# Side-chain replacements in a minibinder against a PemK/MazF family toxin

The starting design was a helical minibinder of 66 residues that rested its third and fourth helices against a bacterial PemK/MazF family toxin from a type II toxin-antitoxin system.

Target sequence: MAVKANPQPGDVILVEFPFSDVEGSKQRPAVVVSASSYPDCENEVIVLMITSQIQRAVCETDCQLWDWREAGLTTPSAVRCRPATIRMERVKSILGRLSEPDWQAVRECLRRAFGI

Starting design: QSEEEKLMKEIKEELKKYPDEDLTSRNNFLNVFFDFVKKKGISLEKYDFAMPVGKKVYEAIKKQAQ

Structure prediction before any mutation:
Amino acid sequence: MAVKANPQPGDVILVEFPFSDVEGSKQRPAVVVSASSYPDCENEVIVLMITSQIQRAVCETDCQLWDWREAGLTTPSAVRCRPATIRMERVKSILGRLSEPDWQAVRECLRRAFGI
Amino acid sequence: QSEEEKLMKEIKEELKKYPDEDLTSRNNFLNVFFDFVKKKGISLEKYDFAMPVGKKVYEAIKKQAQ
Repeated sequence: MAVKANPQPGDVILVEFPFSDVEGSKQRPAVVVSASSYPDCENEVIVLMITSQIQRAVCETDCQLWDWREAGLTTPSAVRCRPATIRMERVKSILGRLSEPDWQAVRECLRRAFGI
Repeated sequence: QSEEEKLMKEIKEELKKYPDEDLTSRNNFLNVFFDFVKKKGISLEKYDFAMPVGKKVYEAIKKQAQ
């Protein structure tokens, strides 16, 4: 029996898209970066997409994860600062959450990407 | 601790291939470290052993760059 829970900031989730990506996958991991109350208005979350193509994550706004296994991912992964607004019904599961050090690093990458 | 020291030496030897300023970058360091782990065939079960070693090496590099 699955426990229903709203995704929280720092959670790693699996997001379903209606079309396959280049790799043929309809489902991709992402980290929630919106505040806990953000879904109250429109039932959406803001996420950053996660990629296993870590060799391409070389920008200062990319964030490779130390603790990807603890976060529920199966291979070394990076958070790319490519924000997307995702409707809650496209959230298929919560895989885990970033370790505190990785979460802090993602927040720094967001700050740099938005110039704040 | 002998396995830890051996792994640390191997990681440090691999790092000699890269400029110091690259290794203070989180993303560049992790690219090198995860590629090394993959090439050495370290299983997912043994990955938890390798992670503290990698973190210790990274922190030492960051400290020396100050």

All structures and binding changes came from computational prediction of each variant's interface, and none was measured.

Binder Phe29, Leu30, Phe33, Met51, Lys55 and Tyr58 gathered around Trp66 in a target loop. Binder Arg26, Asn27 and Asn31 hydrogen-bonded to the preceding stretch of that loop, while Phe34 and Tyr47 met target Trp68 and Asp48 paired with target Arg69. Each trial made replacements in the best design so far, the incumbent, and was compared with it. Residues below belong to the binder unless assigned to the target.

## Trial 1: p.Ile11Leu

Ile11, in helix 1, had no persistent target contact. Its replacement with leucine was predicted to be beneficial and was carried forward. Leu11 also lay away from the target, so the contacts did not explain the gain.

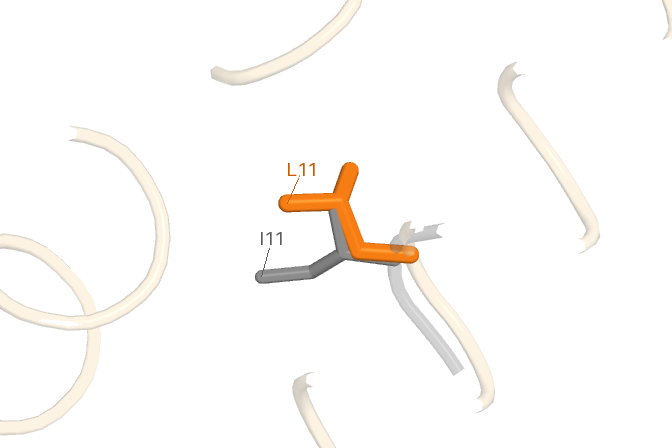
The p.Ile11Leu site, with the old side chain gray and the new one orange; target residues, blue in other close-ups, are too distant to appear. Dashes in these pictures mark polar contacts in a single prediction; the text counts only contacts that most of the models share.

## Trial 2: p.Ser25Tyr/p.Arg26Leu/p.Asn27His

Loop residue Ser25 had no stable target partner. In helix 3, Arg26 formed a salt bridge with target Asp102, hydrogen-bonded to the target Gln64 backbone and touched target Cys63 and Ala105. Asn27 hydrogen-bonded to the target backbone at Cys59, Asp62 and Gln64. The variant was predicted to bind far more weakly and was dropped. It could not be placed reliably, possibly because this polar network had been disrupted.

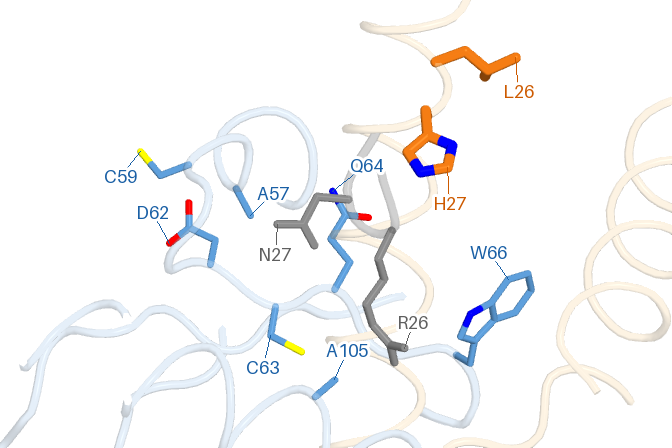
Replacements p.Arg26Leu/p.Asn27His overlaid on the earlier pose, near target Cys59, Asp62, Gln64 and Ala105.

## Trial 3: p.Asn27His

Asn27, which bonded to the target loop and lay against target Gln64, was next changed alone. Histidine was predicted to be deleterious and was not retained. It bonded instead to the backbone of target Val58 and touched target Glu60. Asparagine's compact amide, both donor and acceptor, probably matched the loop backbone in a way the larger ring could not.

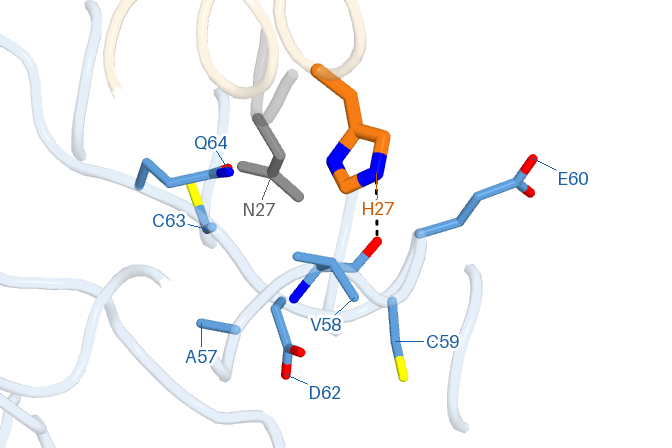
The p.Asn27His site beside target Val58, Cys59, Glu60, Asp62 and Gln64.

## Trial 4: p.Leu44Asp

Leu44, in helix 4, only grazed target Trp68, Arg69 and Thr74 in the incumbent. Aspartate was predicted to be neutral, so leucine stayed. Asp44 hydrogen-bonded to target Arg69 through its own backbone, an interaction that requires no particular side chain.

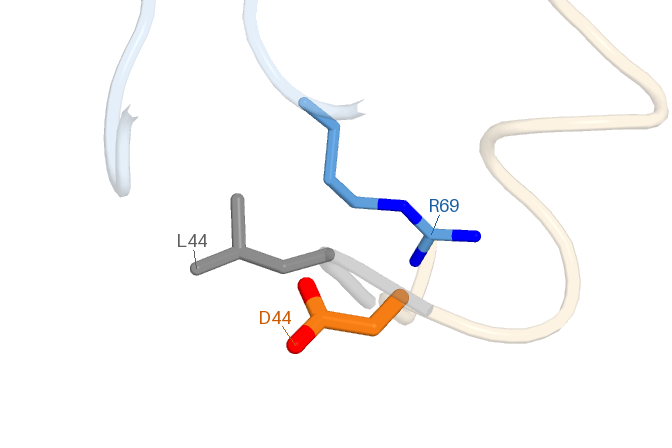
Replacement p.Leu44Asp near target Arg69, with the old binder overlaid on the new pose.

## Trial 5: p.Ser25Pro/p.Phe29Leu/p.Lys55Asp

Ser25 made no lasting contact, whereas Phe29 and Lys55 lay against target Trp66, and Lys55 also paired with target Asp67. Together the replacements were predicted to be strongly deleterious, and the incumbent stood. No dependable binding geometry emerged. Charge repulsion, reduced tryptophan packing or a proline-constrained loop could each have contributed.

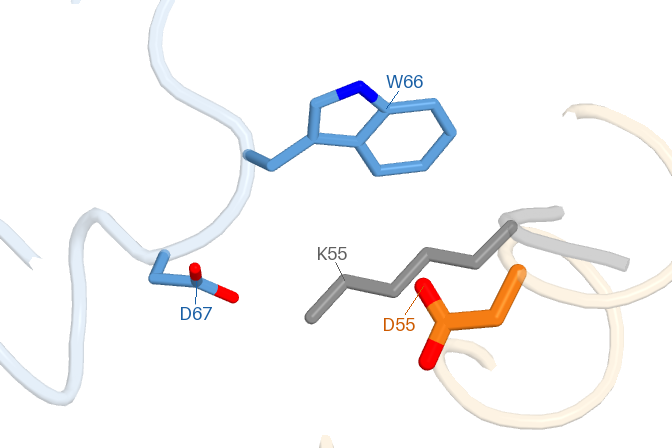
Replacement p.Lys55Asp superimposed on the earlier pose, beside target Trp66 and Asp67.

## Trial 6: p.Asn31Leu

Asn31, in helix 3, hydrogen-bonded to target Gln64. With leucine there, the design was predicted to bind more tightly and became the incumbent. Leu31 packed against target Ile54 and Gln64. This nonpolar contact apparently outweighed the loss of both the original hydrogen bond and the one from Asn27 to target Cys59.

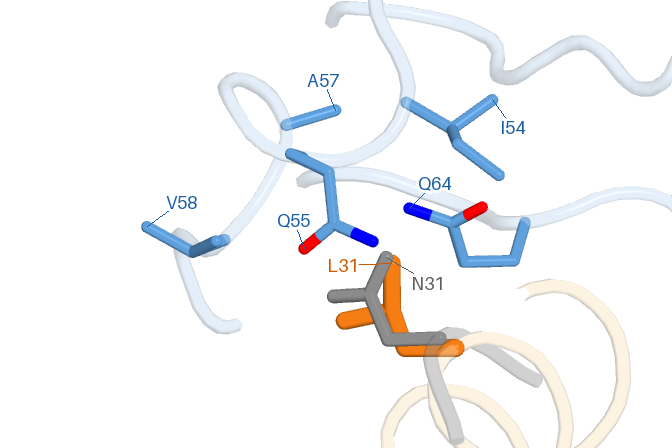
The p.Asn31Leu site among target Ile54, Gln55, Val58 and Gln64.

## Trial 7: p.Leu44Ile

Leu44, whose backbone now bonded to target Arg69, was exchanged for isoleucine. Predicted binding was essentially unchanged, and the replacement was not kept. Ile44 preserved the bond and added contact with target Trp68, suggesting that extra packing here mattered little.

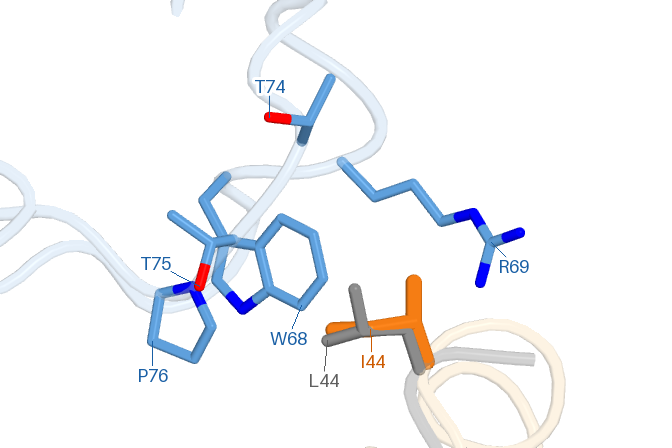
Replacement p.Leu44Ile with target Trp68, Arg69, Thr74 and Pro76.

## Trial 8: p.Lys55Gln

Lys55, in helix 4, lay along target Trp66 and formed a salt bridge with target Asp67. The glutamine variant was predicted to bind more weakly and was set aside. Gln55 still touched the tryptophan, although Phe33 no longer did. Loss of the charge pair was the likely cause.

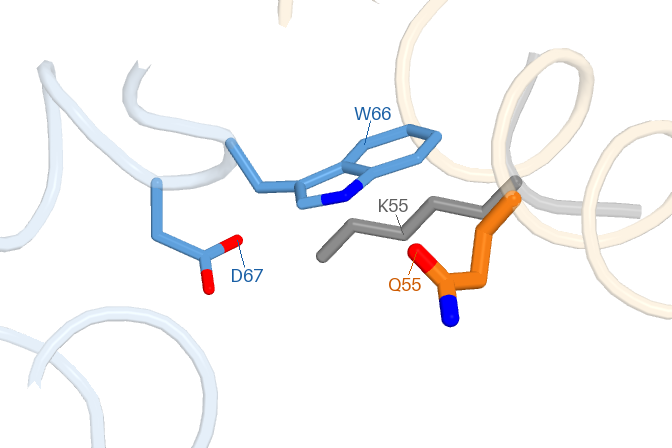
The p.Lys55Gln site facing target Trp66 and Asp67.

## Trial 9: p.Phe29Trp/p.Leu31Ile/p.Gly54Leu

Phe29 contacted target Trp66, Gly54 in helix 4 just brushed it, and Leu31 met target Ile54 and Gln64. The combination was predicted to bind much more weakly and was discarded. Its placement was uncertain. Two enlarged side chains may have crowded the space for target Trp66, but no replacement was tested alone.

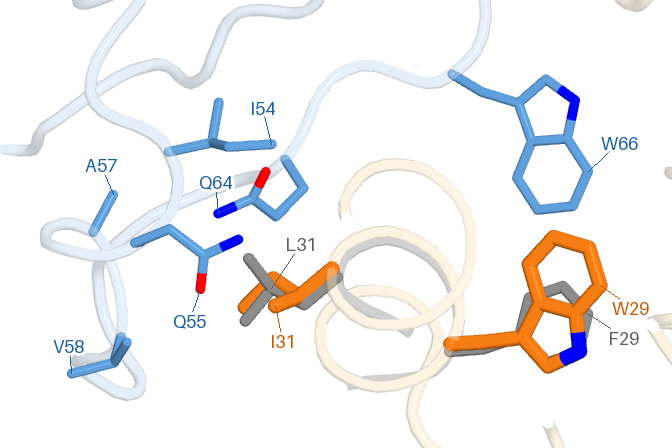
Replacements p.Phe29Trp/p.Leu31Ile with target Ile54, Gln64 and Trp66.

## Trial 10: p.Leu30Trp/p.Leu31His/p.Tyr47Ile

Leu30 sat against target Gln64 and Trp66, Leu31 against target Ile54 and Gln64, and Tyr47 against target Trp68 and Pro76. This set was predicted to be strongly deleterious and was rejected. Trp30 reached target Ile54, His31 traded its packing for a bond to the target Ala57 backbone, and Ile47 kept only target Pro76. Phe34 lost target Trp68 and Pro76, suggesting a wider disturbance of the fit.

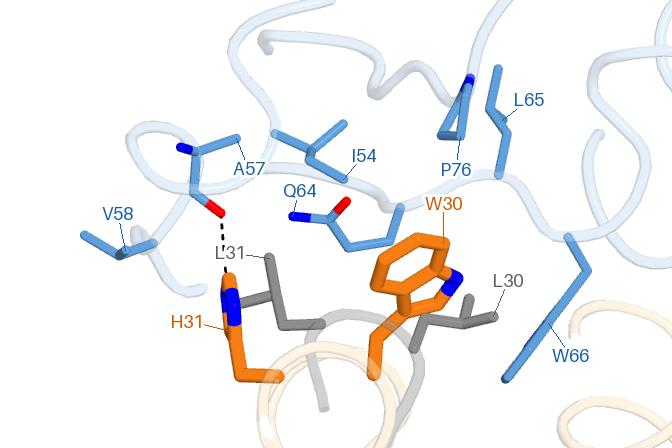
Replacements p.Leu30Trp/p.Leu31His near target Ile54, Ala57, Gln64 and Trp66.

## Trial 11: p.Lys46Arg

Lys46, in helix 4, had no consistent target partner. Arginine was predicted to be neutral and was not adopted. It conserved the charge and likewise stayed out of the interface.

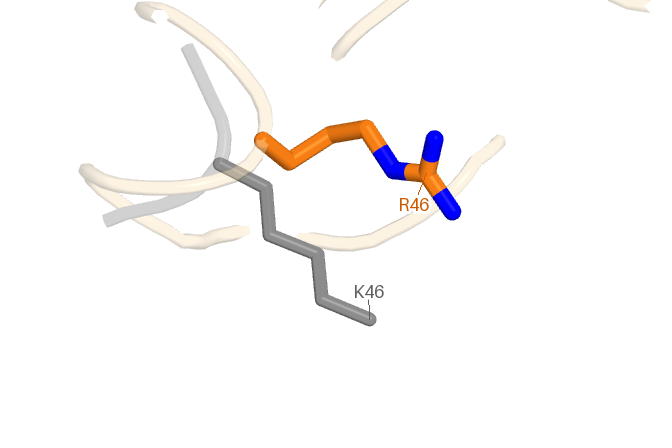
The p.Lys46Arg site, with no target residue near enough to be drawn.

## Trial 12: p.Lys55Glu

Glutamate reversed the charge of Lys55, the partner of target Trp66 and Asp67. The variant was predicted to bind more weakly, so lysine remained. Glu55 kept the tryptophan contact but put a negative charge near target Asp67, and Phe33 again lost target Trp66. Together with the glutamine result, this pointed to a preference for positive charge.

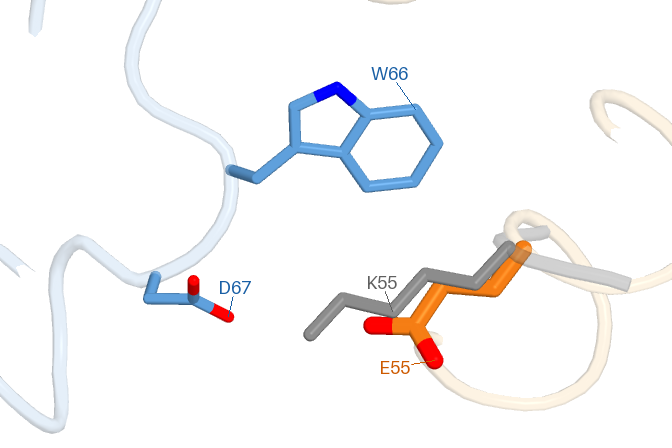
Replacement p.Lys55Glu beside target Trp66 and Asp67.

## Trial 13: p.Asn27His/p.Asp35Asn/p.Gly54Ala

Asn27 bonded to the backbone of target Asp62 and Gln64, Asp35 in helix 3 had no stable contact, and Gly54 skimmed target Trp66. Far weaker binding was predicted, and the incumbent was retained. His27 shifted to target Val58 and Cys59, Asn35 remained unengaged, and Ala54 met target Trp66. Leu31 lost target Ile54 and Phe33 lost target Trp66, which may have compounded the cost of histidine seen earlier.

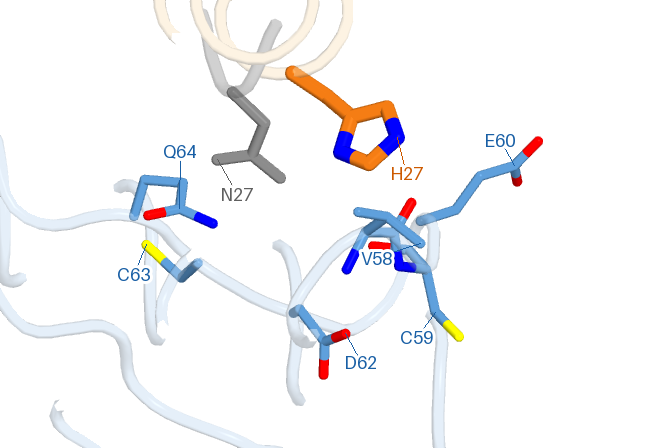
The p.Asn27His site with target Val58, Cys59, Asp62 and Gln64.

## Trial 14: p.Leu31Phe

Leu31, lying against target Ile54 and Gln64, was enlarged to phenylalanine. The replacement was predicted to be deleterious and was dropped. Phe31 touched target Ile54 and Gln55 but no longer Gln64, suggesting that shape mattered here as well as hydrophobicity.

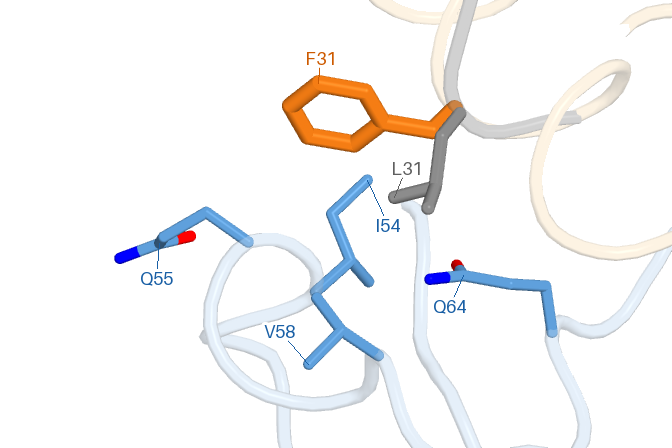
Replacement p.Leu31Phe among target Ile54, Gln55, Val58 and Gln64.

## Trial 15: p.Arg26Asn/p.Leu31Trp/p.Glu45Arg

Arg26 engaged target Gln64, Asp102 and Ala105, Leu31 met target Ile54 and Gln64, and Glu45 in helix 4 grazed target Arg69. The variant was predicted to bind far more weakly and was not kept. Asn26 bonded only to target Trp66, Trp31 moved to target Val58, and Arg45 found no steady partner. The missing salt bridge and displaced packing were both plausible causes.

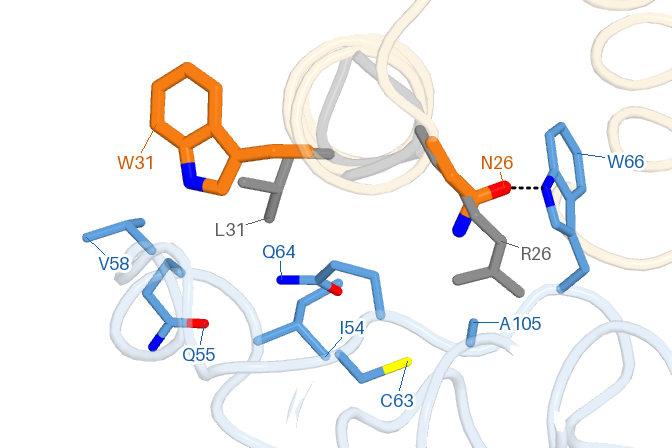
Replacements p.Arg26Asn/p.Leu31Trp near target Val58, Gln64, Trp66 and Ala105.

## Trial 16: p.Leu30Ile/p.Phe34Gln/p.Leu44Asp

Leu30 touched target Gln64 and Trp66, Phe34 covered target Ile54, Trp68 and Pro76, and the Leu44 backbone bonded to target Arg69. This variant was predicted to bind more tightly, and all three replacements were carried forward. Ile30 added contact with target Leu65. Gln34 hydrogen-bonded to target Trp68 while keeping its other partners, and Tyr47 gained bonds to target Trp68 and the target Trp66 backbone. Asp44 kept the backbone bond and had been neutral alone in an earlier incumbent, so the gain probably arose from one or both helix 3 changes.

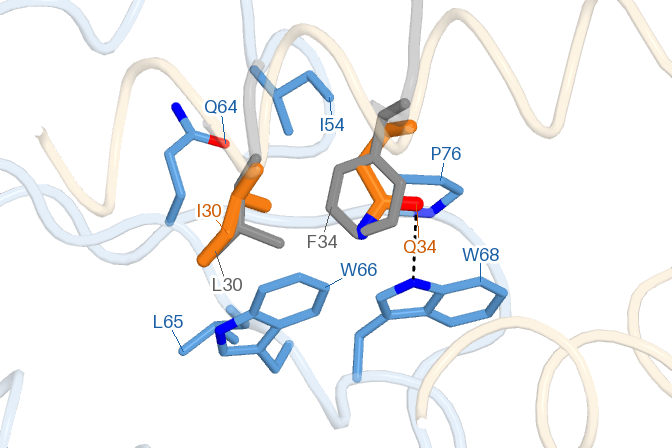
Replacements p.Leu30Ile/p.Phe34Gln with target Ile54, Leu65, Trp66, Trp68 and Pro76.

## Trial 17: p.Tyr47Glu

Tyr47, in helix 4, combined those hydrogen bonds with packing against target Trp68 and Arg69. Glutamate was predicted to be deleterious, and tyrosine stayed. Glu47 still touched target Trp68 and formed a salt bridge with target Arg69, but the hydrogen bonds disappeared and Ile30 lost target Leu65. The charge pair apparently could not substitute for tyrosine's ring and hydroxyl.

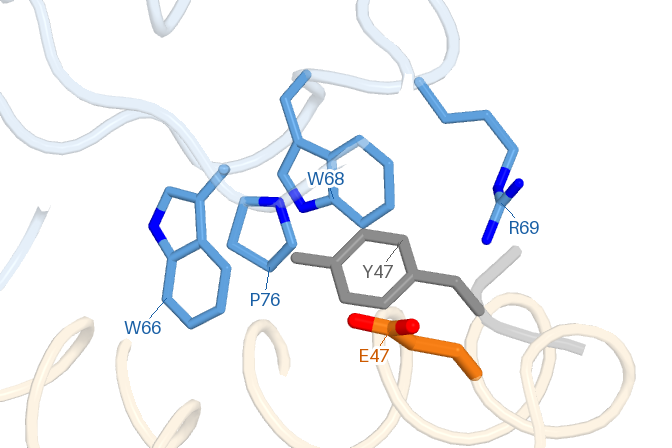
The p.Tyr47Glu site beside target Trp66, Trp68, Arg69 and Pro76.

## Trial 18: p.Met51Ala/p.Tyr58His/p.Lys62Ile

Along helix 4, Met51 and Tyr58 rested on target Trp66, while Lys62 had no lasting contact. The replacements were predicted to be beneficial and entered the incumbent together. Ala51 only brushed target Trp66 and Asp67, His58 scarcely reached the tryptophan, and Ile62 remained unengaged. These lighter contacts did not explain the improvement, and no single replacement could be credited.

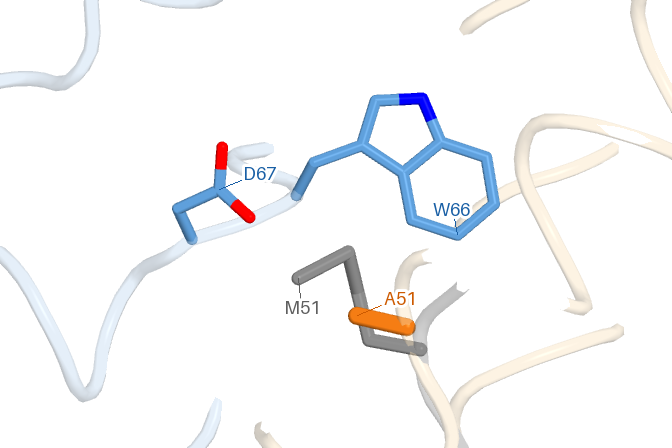
Replacement p.Met51Ala near target Trp66 and Asp67.

## Trial 19: p.Phe29Tyr/p.Phe33Met/p.Gln34Leu

Phe29 and Phe33 contacted target Trp66, and Gln34 bonded to target Trp68 while touching target Ile54 and Pro76. The variant was predicted to bind more weakly and was set aside. Tyr29 and Met33 still met target Trp66, but Leu34 retained only target Pro76, and Tyr47 lost its bond to target Trp68. The loss of hydrogen bonding there was a plausible cause, though it was not isolated.

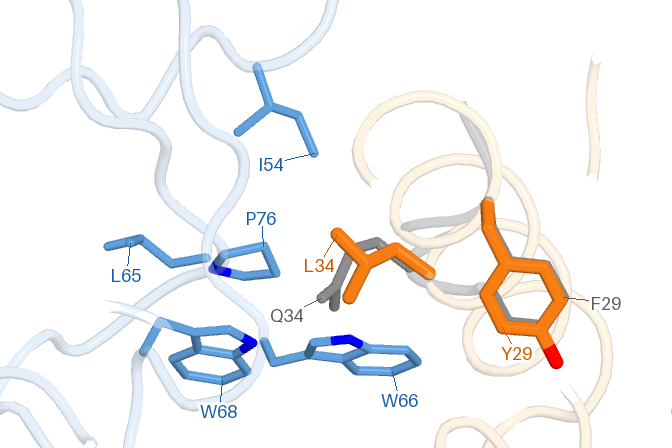
Replacements p.Phe29Tyr/p.Gln34Leu with target Ile54, Trp66, Trp68 and Pro76.

## The final design

The best design, from trial 18, carried p.Ile11Leu/p.Leu30Ile/p.Asn31Leu/p.Phe34Gln/p.Leu44Asp/p.Met51Ala/p.Tyr58His/p.Lys62Ile. It was predicted to bind far more tightly than the starting design, with a confidently modelled interface.

Final sequence: QSEEEKLMKELKEELKKYPDEDLTSRNNFILVFQDFVKKKGISDEKYDFAAPVGKKVHEAIIKQAQ

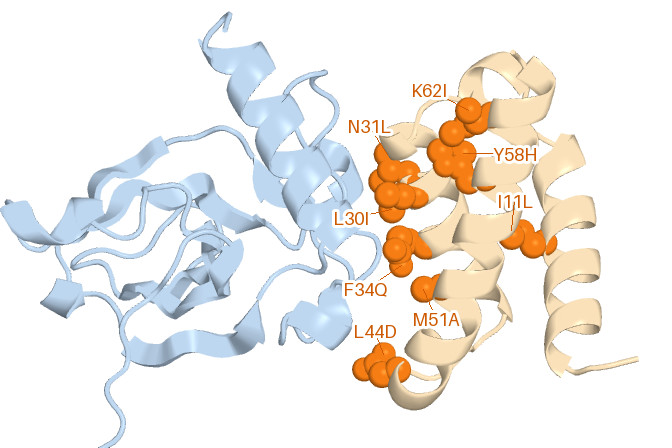
The final complex, with the target pale blue, the binder pale orange and side chains that differ from the start as orange spheres.

## What the predictions favored

The predictions favored a nonpolar cradle for target Trp66, formed by Phe29, Ile30, Phe33 and the aliphatic part of Lys55, with well-matched polar groups around it. Single replacements supported a small amide at position 27 for the target loop backbone, leucine at 31 for target Ile54 and Gln64, tyrosine at 47 for target Trp66 and Trp68, and a positive charge at 55 for target Asp67. Evidence for Arg26 reaching target Asp102, and for Ile30 and Gln34, came only from combined replacements. Asp48 kept its salt bridge with target Arg69 but was never varied.

The predictions disfavored histidine at 27, aromatic rings at 31, glutamate at 47 and loss of the positive charge at 55. Combinations that removed Arg26 or put tryptophan at 29 or 30 fared especially poorly. Positions 44 and 46 tolerated the replacements tried, and smaller side chains at 51 and 58 were compatible with tighter predicted binding, so not every starting contact with target Trp66 had to be preserved.